# An antibody against the helical face of FlgN

The target is FlgN, a bacterial flagellar protein from Bacillales; the sequence used may cover just one domain.

Target sequence: MDKILQNLSNLTRMHKSLLELMTAKTEHLIHDNIDELDAIIKKEQKHIAAIEQLEQQRQRMVTDYLKANGFAHSAAPTVEELLVAANEQERNEITQFRAQLLQTIEDIKIVNKQNQKLVYQSLQLVNMTLDLLQPTPPVNQTMNYSSKEVRQPTNMASKTYEV

The binder is an antibody Fv with a heavy and a light chain.

Starting design: VH: EVQLQESGPGLAKPSQTLSLTCSVTGSSITSEYWNWIRKFPGNKLEYMGYISKKGSTYYNPSLKSQISITRDTSKNHYYLQLNSVTTEDTATYYCARVDESNDLLDVWGTGTTVTVSS VL: DIVLTQSPASLPVSLGQRATISCRASKSYSGFSIPEMHWYQQKPGQPPKPLIYLNLMLHSGVPARFSGSGSGTDFTLNIHPVEEEDAATYYCQHDYSDLRTFGGGTKLEIK

In silico complex, binder last:
Amino acid sequence: MDKILQNLSNLTRMHKSLLELMTAKTEHLIHDNIDELDAIIKKEQKHIAAIEQLEQQRQRMVTDYLKANGFAHSAAPTVEELLVAANEQERNEITQFRAQLLQTIEDIKIVNKQNQKLVYQSLQLVNMTLDLLQPTPPVNQTMNYSSKEVRQPTNMASKTYEV
Amino acid sequence: EVQLQESGPGLAKPSQTLSLTCSVTGSSITSEYWNWIRKFPGNKLEYMGYISKKGSTYYNPSLKSQISITRDTSKNHYYLQLNSVTTEDTATYYCARVDESNDLLDVWGTGTTVTVSS
Amino acid sequence: DIVLTQSPASLPVSLGQRATISCRASKSYSGFSIPEMHWYQQKPGQPPKPLIYLNLMLHSGVPARFSGSGSGTDFTLNIHPVEEEDAATYYCQHDYSDLRTFGGGTKLEIK
Repeated sequence: MDKILQNLSNLTRMHKSLLELMTAKTEHLIHDNIDELDAIIKKEQKHIAAIEQLEQQRQRMVTDYLKANGFAHSAAPTVEELLVAANEQERNEITQFRAQLLQTIEDIKIVNKQNQKLVYQSLQLVNMTLDLLQPTPPVNQTMNYSSKEVRQPTNMASKTYEV
Repeated sequence: EVQLQESGPGLAKPSQTLSLTCSVTGSSITSEYWNWIRKFPGNKLEYMGYISKKGSTYYNPSLKSQISITRDTSKNHYYLQLNSVTTEDTATYYCARVDESNDLLDVWGTGTTVTVSS
Repeated sequence: DIVLTQSPASLPVSLGQRATISCRASKSYSGFSIPEMHWYQQKPGQPPKPLIYLNLMLHSGVPARFSGSGSGTDFTLNIHPVEEEDAATYYCQHDYSDLRTFGGGTKLEIK
């Protein structure tokens, strides 16, 4: 159980760090700081990869813990399935990390949507200028936090790049 | 199974140019970032710089006037050149790969020791 | 430029005990709660080996008795329980943009 709690702590810290990066990304999008934006995007990708590894580790640790203690589990056990196997102190700690994680993930989604809007607003200004000179259809392009629709192609040469 | 091996002169005299080679096997030198690091006799590590996938270089500002990193893609080698060396450049020199997914220097050569003395 | 100050320079520890190695940065370049702080292990006659990246992520094959923590300018590497094979020099390394900076090293010795 201690290893699972440490993993949840690490997940919470990594998500909080990702939120800070995405908040800083907003400032670089507003100010068109291209070099700083590139650096932030690279750090963001590293954090997303680290989160994916921590989540895979959590799933393995929880699966192994539930099997070793004779509890029923799904193929990808949830925090709620883990809570069934936990004592009262462990349940309280897990519940606190879960609440912090869920709140941080919601904040990440909000900032990610804001950052996507800033990119889209820049494209809309270009299209409005083009419509004044020569009308064209609006560009319908979006980016989101969990999207496979926007992939970084060059990083596939080094193992696993997942968003 | 990427492997790196440094080679160099072992000894150099002050004011000479130090030239080192890193032989790379198991990966193409055009597919990764390749680094030089040195370790001084007091066990202090100093990052020296890299050559990128496209052949662009970065140098530690403290070394910028002395250092050159180049490569030969046909031999799958990359090189360190350090001009106007002094006894303070006595060190064990390492080449290393960086894993771009986590920025770790994950594969290192065994190191080659260079002594600069008159 | 950032300076990384490791302490202690030499750390004698008994088998089975906890070893705590400190790395202090002279400033924080990013202001983020998890800066790009990495840790390396170097045994005599060997090159450095990766241990921890992003302050807390274990590199593949690193045992769970290693852990990293800290934020801002103060970072720690913990080894618990210490085993005979852990006798080595440990380096912290900060990554900012293209510049990598190493700490001065901490030699862990088994009493």

The site lies on helices and mixes nonpolar target residues, such as M14, L21, I40 and A50, with charged ones, such as R13, E20, K43 and K46. Antibody residues are marked heavy or light and numbered sequentially along each chain. All structures and changes in binding described here are computed, not measured. Each step is compared with the parent sequence, the best design up to that point.

## The light-chain loops and nearby framework

Step 1. What do light F32L, I34H and L56E do together?

Prediction: they are very harmful. In the parent sequence, light F32 rests against target E20, L21, A24 and I40, light I34 against R13, M14 and S17, and light L56 against N10, R13 and M14. The variant has no reliable pose. Shrinking one nonpolar side chain and making the others polar may weaken this packing, but the effects cannot be separated.

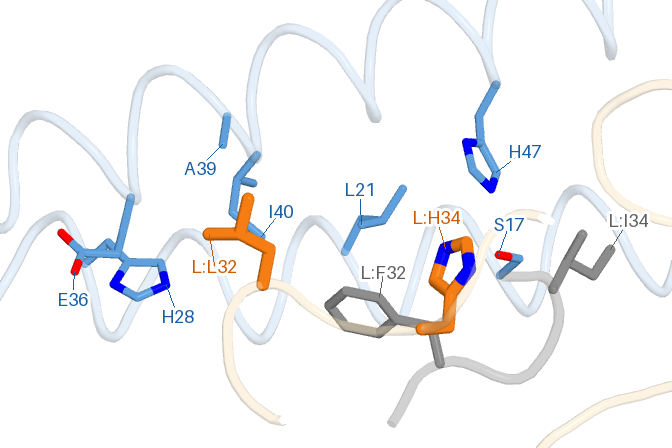
Light F32L and I34H, laid onto the parent's pose near target S17, L21 and I40, with old side chains gray, new ones orange and target residues blue. Here and below, any dashes link polar atoms that lie close in one sampled model; the description keeps to bonds found in a majority of the models.

Step 2. What about light L56H alone?

Prediction: this is expected to hurt badly. The model no longer places the antibody with confidence, and the loss belongs to this one CDR2 replacement. Leucine probably fits against target M14 and the carbon stem of R13 in a way that a flat, polar ring cannot.

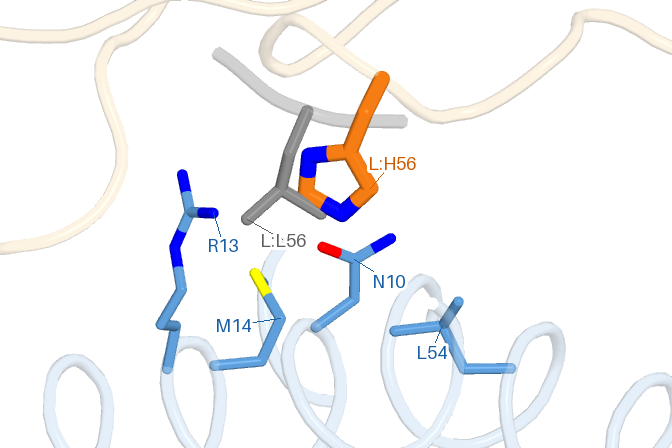
Light L56H beside target N10, R13, M14 and L54.

Step 3. How does light E36Y fare with light L56Q?

Prediction: the pair is strongly harmful. Tyrosine cannot keep the salt bridge from light E36 to target K46, and glutamine puts an amide where leucine packed. Either could explain the lack of a dependable pose.

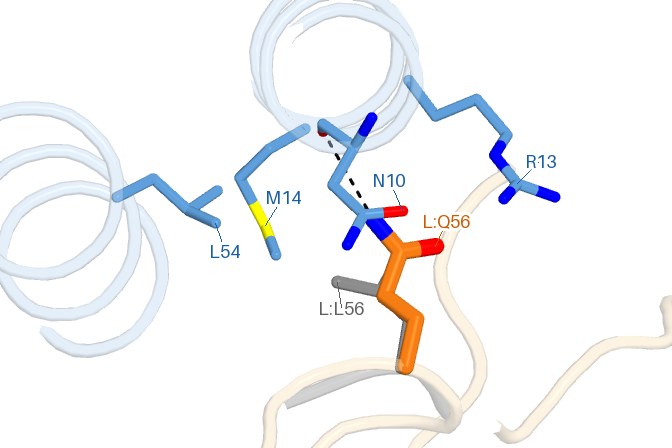
Light L56Q beside target N10, R13, M14 and L54.

Step 4. What follows from heavy D99E with light L56E?

Prediction: they are expected to hurt greatly, leaving the pose uncertain. Heavy D99, in CDR3, has no lasting target contact, so suspicion falls on the lost leucine. Glutamate might in principle pair with target R13, but there is no sign of such a rescue.

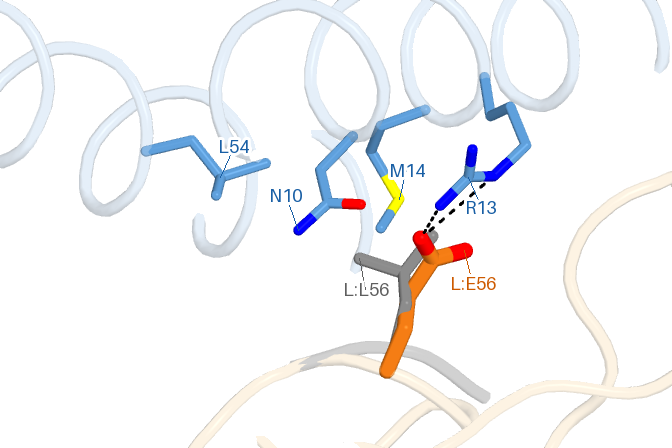
Light L56E beside target N10, R13, M14 and L54.

Step 5. What happens with light S33N, Y53S and L56V?

Prediction: the combination is very harmful, and no clear pose emerges. In the parent sequence, light S33 hydrogen-bonds to target E20, and framework residue light Y53 to target Q53. Valine is nonpolar but shorter than leucine, so reach may matter at light 56, though the other replacements cloud that inference.

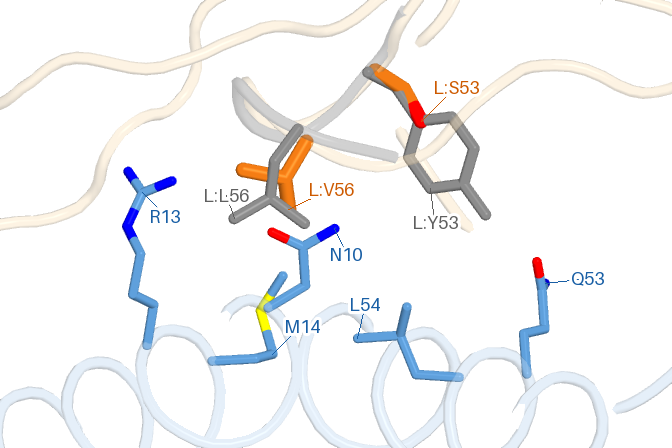
Light L56V and Y53S, laid onto the parent's pose near target N10, R13, M14 and Q53.

Step 6. And heavy D99N with light Y53R?

Prediction: these are expected to hurt severely. Light L56 is intact, yet the pose is unreliable. Arginine may be a poor substitute for the tyrosine that bonds to target Q53, or heavy D99 may support its own loop. The starting design remains the parent sequence.

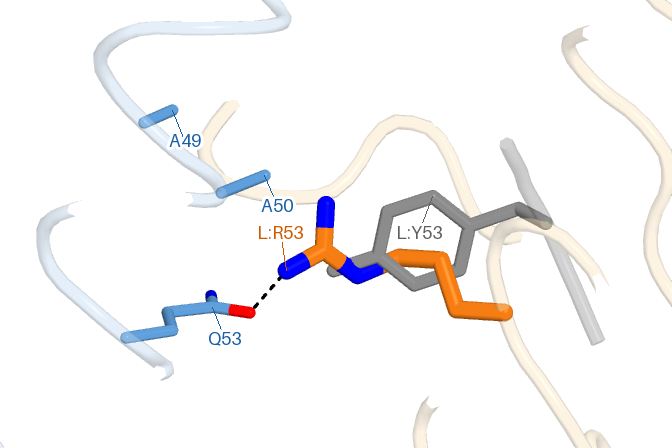
Light Y53R beside target A49, A50 and Q53.

## Light CDR1 and the charged residues around it

Step 7. What do heavy S101K, light F32Y and light S33G bring?

Prediction: they are helpful, and all are carried forward. In a shifted pose, light Y32 still lies against target A24 and I40 and adds a backbone hydrogen bond to K43, which also gains a bond from light Y29. Light G33 loses serine's side-chain bond to target E20 but keeps the backbone one. Heavy 101 only grazes target K46, before and after. Glycine may let the loop settle better, but no replacement is isolated.

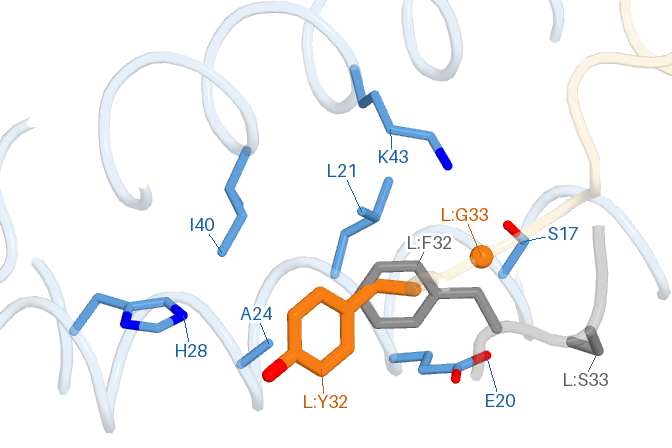
Light F32Y and S33G near target E20, L21, A24, I40 and K43.

Step 8. How about heavy E32A, light E36D and light S97K?

Prediction: this set is expected to help, and it joins the parent sequence. Light D36 keeps the salt bridge to target K46 and adds one to K43, so the shorter acid may sit better between the lysines. Light K97 newly brushes target D35 and E36, while heavy 32 stays out of steady contact. The pose also moves, bringing light Y53 against target A50 and light L54 against H47, so credit cannot be assigned.

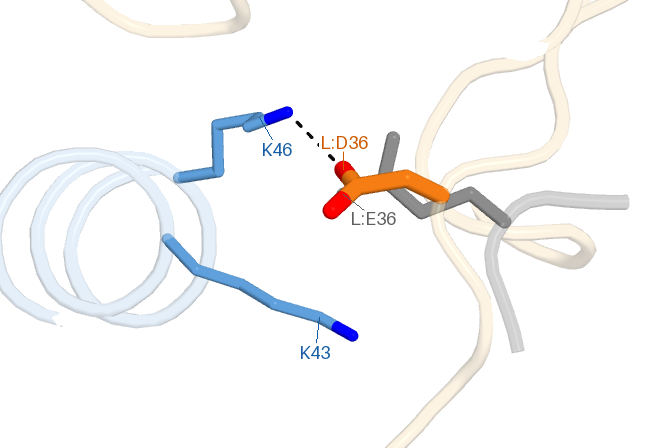
Light E36D beside target K43 and K46.

Step 9. What does light G33E do by itself?

Prediction: it is harmless but brings no gain, and is not kept. Glutamate retains the backbone bond to target E20 and forms a salt bridge with R13. However, it also puts negative charge near E20, and as the pose shifts, light Y29 loses target K43 and light Y32 loses A24. The gains and losses seem to cancel.

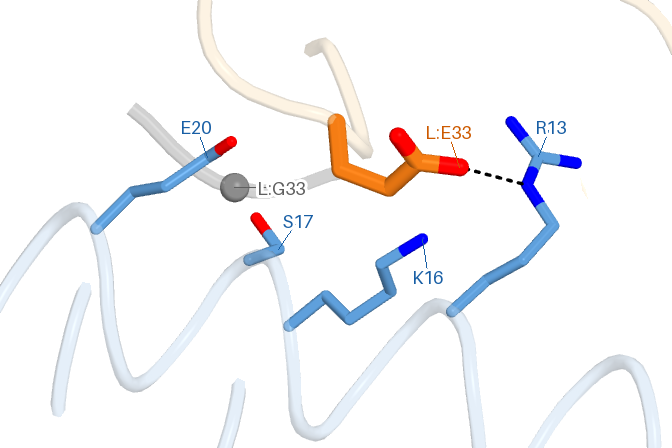
Light G33E near target R13, K16, S17 and E20, with the parent laid onto the new pose.

Step 10. What about heavy Y33F, heavy K54R and light G33F?

Prediction: they are harmless, with no real change, and are set aside. Neither new heavy-chain residue holds a target contact. Light F33 keeps the backbone bond to target E20 and leans on L21 and K43, but light Y32 leaves L21 and A24. One ring appears to gain packing at its neighbour's expense.

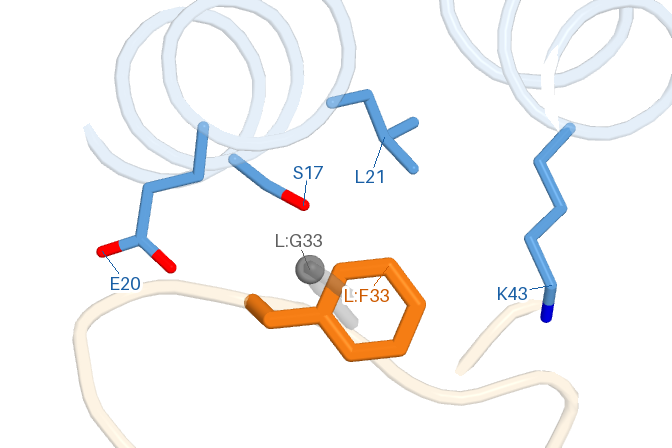
Light G33F near target S17, E20, L21 and K43.

Step 11. What comes of light I34P, D36N and L56D?

Prediction: the trio is highly harmful, with no trustworthy pose. Light I34 had packed against target M14 and S17 and made backbone bonds to S17 and K43; proline restricts the backbone and lacks an amide hydrogen. Asparagine removes the charge that paired with target K43 and K46, and aspartate replaces the leucine beside M14. Any of these could be responsible.

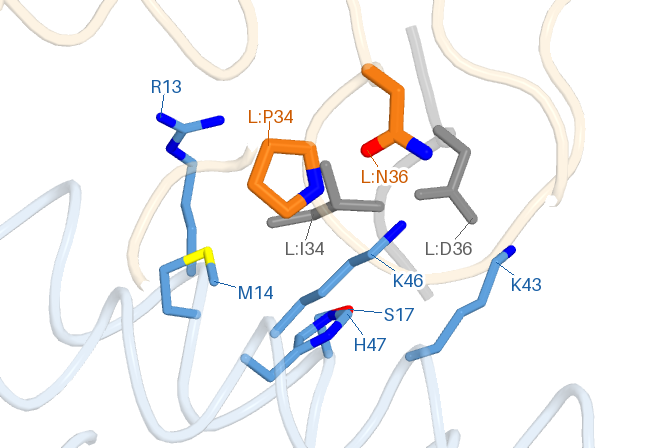
Light I34P and D36N near target M14, S17, K43 and K46.

## The heavy-chain edge

Step 12. How do heavy K53L, heavy K101R and light D95M fare?

Prediction: they are harmless, though no better, so the parent sequence stays. Heavy 53 has no stable contact either way, and heavy R101 only skims target K46. Methionine removes the salt bridge from light D95 to K46, which suggests that this bridge is dispensable, perhaps because other acids surround that lysine.

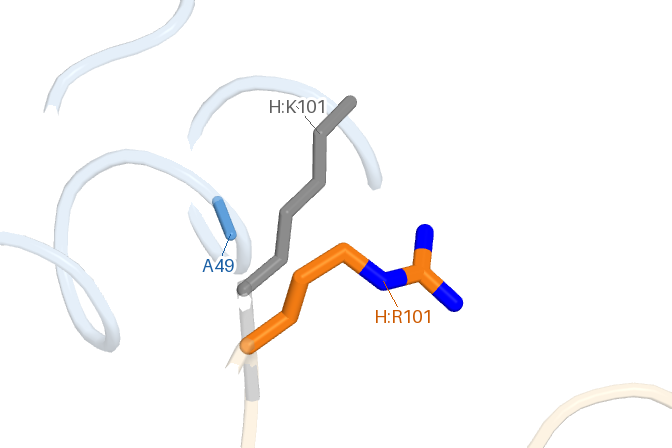
Heavy K101R near target A49.

Step 13. And heavy Y33K, Y50L and N102Y?

Prediction: these are expected neither to help nor to hurt, and are dropped. Heavy K33 brings positive charge near target K42, heavy L50 stays clear of the target, and heavy Y102 lightly meets K46, A49 and Q53. Light Y53 loses its packing on target A50, and light D95 its salt bridge. The contacts do not explain why this costs so little.

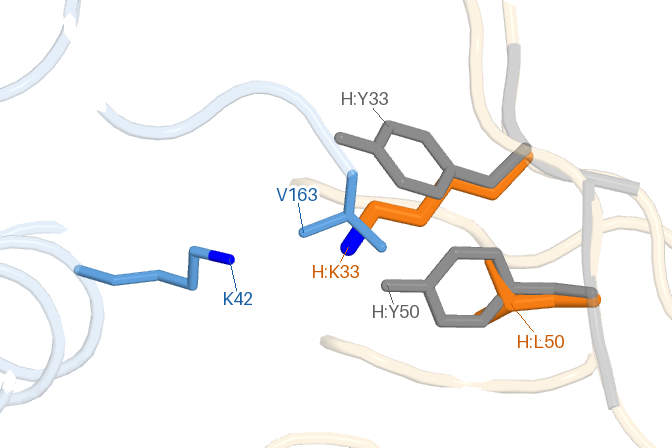
Heavy Y33K and Y50L with target K42 and V163, the parent laid onto the new pose.

## Light CDR2

Step 14. What is the effect of light M57A?

Prediction: it is helpful and is kept. Methionine touched target M14, A50, Q53 and L54, whereas alanine reaches only A50. In the shifted pose, light Y53 trades its hydrogen bond to target Q53 for one to the backbone of A49, and packs against both residues. Removing bulk probably lets the neighbouring tyrosine seat better on the helix.

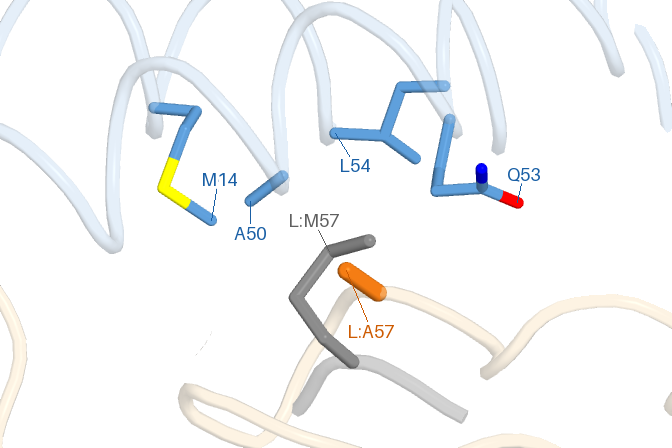
Light M57A near target M14, A50, Q53 and L54.

Step 15. What do light N55M and S60Y do?

Prediction: they are expected to help, and both are kept. Light M55 gains a faint contact with target R13, and light 60 only grazes Q53 as either residue. Elsewhere, light I34 packs against R13 and light G70 makes a backbone bond to it, while light L58 loses a backbone bond to target Q57. The benefit may be indirect, since the new side chains explain little.

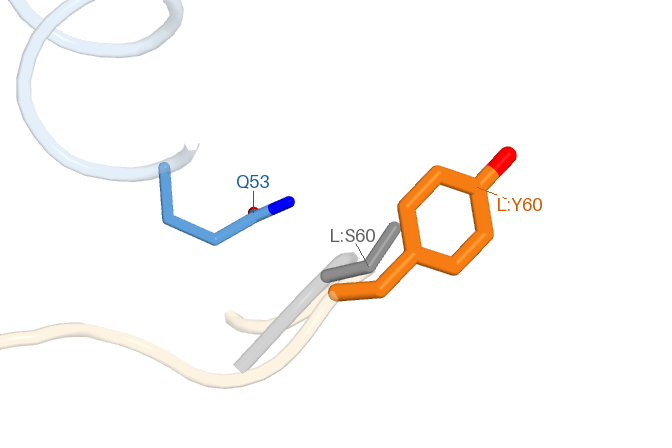
Light S60Y beside target Q53.

## The whole interface

The best design overall carries heavy E32A and S101K, with light F32Y, S33G, E36D, N55M, M57A, S60Y and S97K. It is predicted to bind far better than the starting design, with a confidently modelled interface.

Final design: VH: EVQLQESGPGLAKPSQTLSLTCSVTGSSITSAYWNWIRKFPGNKLEYMGYISKKGSTYYNPSLKSQISITRDTSKNHYYLQLNSVTTEDTATYYCARVDEKNDLLDVWGTGTTVTVSS VL: DIVLTQSPASLPVSLGQRATISCRASKSYSGYGIPDMHWYQQKPGQPPKPLIYLMLALHYGVPARFSGSGSGTDFTLNIHPVEEEDAATYYCQHDYKDLRTFGGGTKLEIK

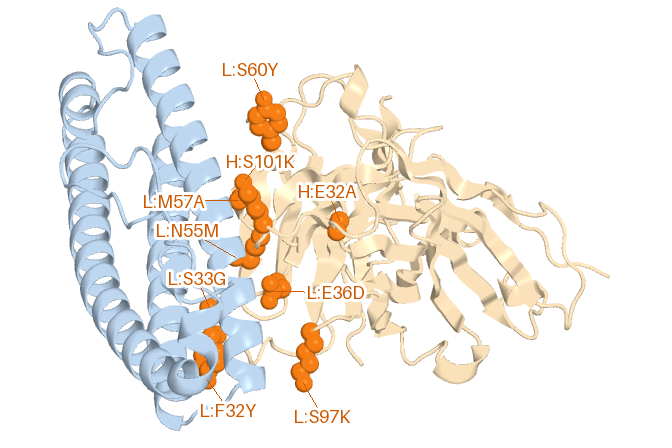
The final complex, with the target pale blue, the antibody pale orange and side chains that differ from the start shown as orange spheres.

The predictions favor an interface carried mainly by the light chain. Light L56 and I34 supply nonpolar packing around target R13 and M14, and an aromatic residue at light 32 covers L21, A24 and I40. Acids at light 36, preferably aspartate, and heavy 103 meet the target's K43 and K46 patch. Tyrosine at light 53 and a small residue at light 57 suit the surface around target A49 and A50. Light 33 tolerates varied side chains while its backbone holds target E20.

Above all, the predictions argue against replacing light L56: every variant that does so fares far worse, although only histidine is tested alone. Changing light I34 or Y53, or removing the charge at light 36, also looks risky, on evidence from combined replacements. Added contacts offer little predicted benefit when they displace those of a neighbour.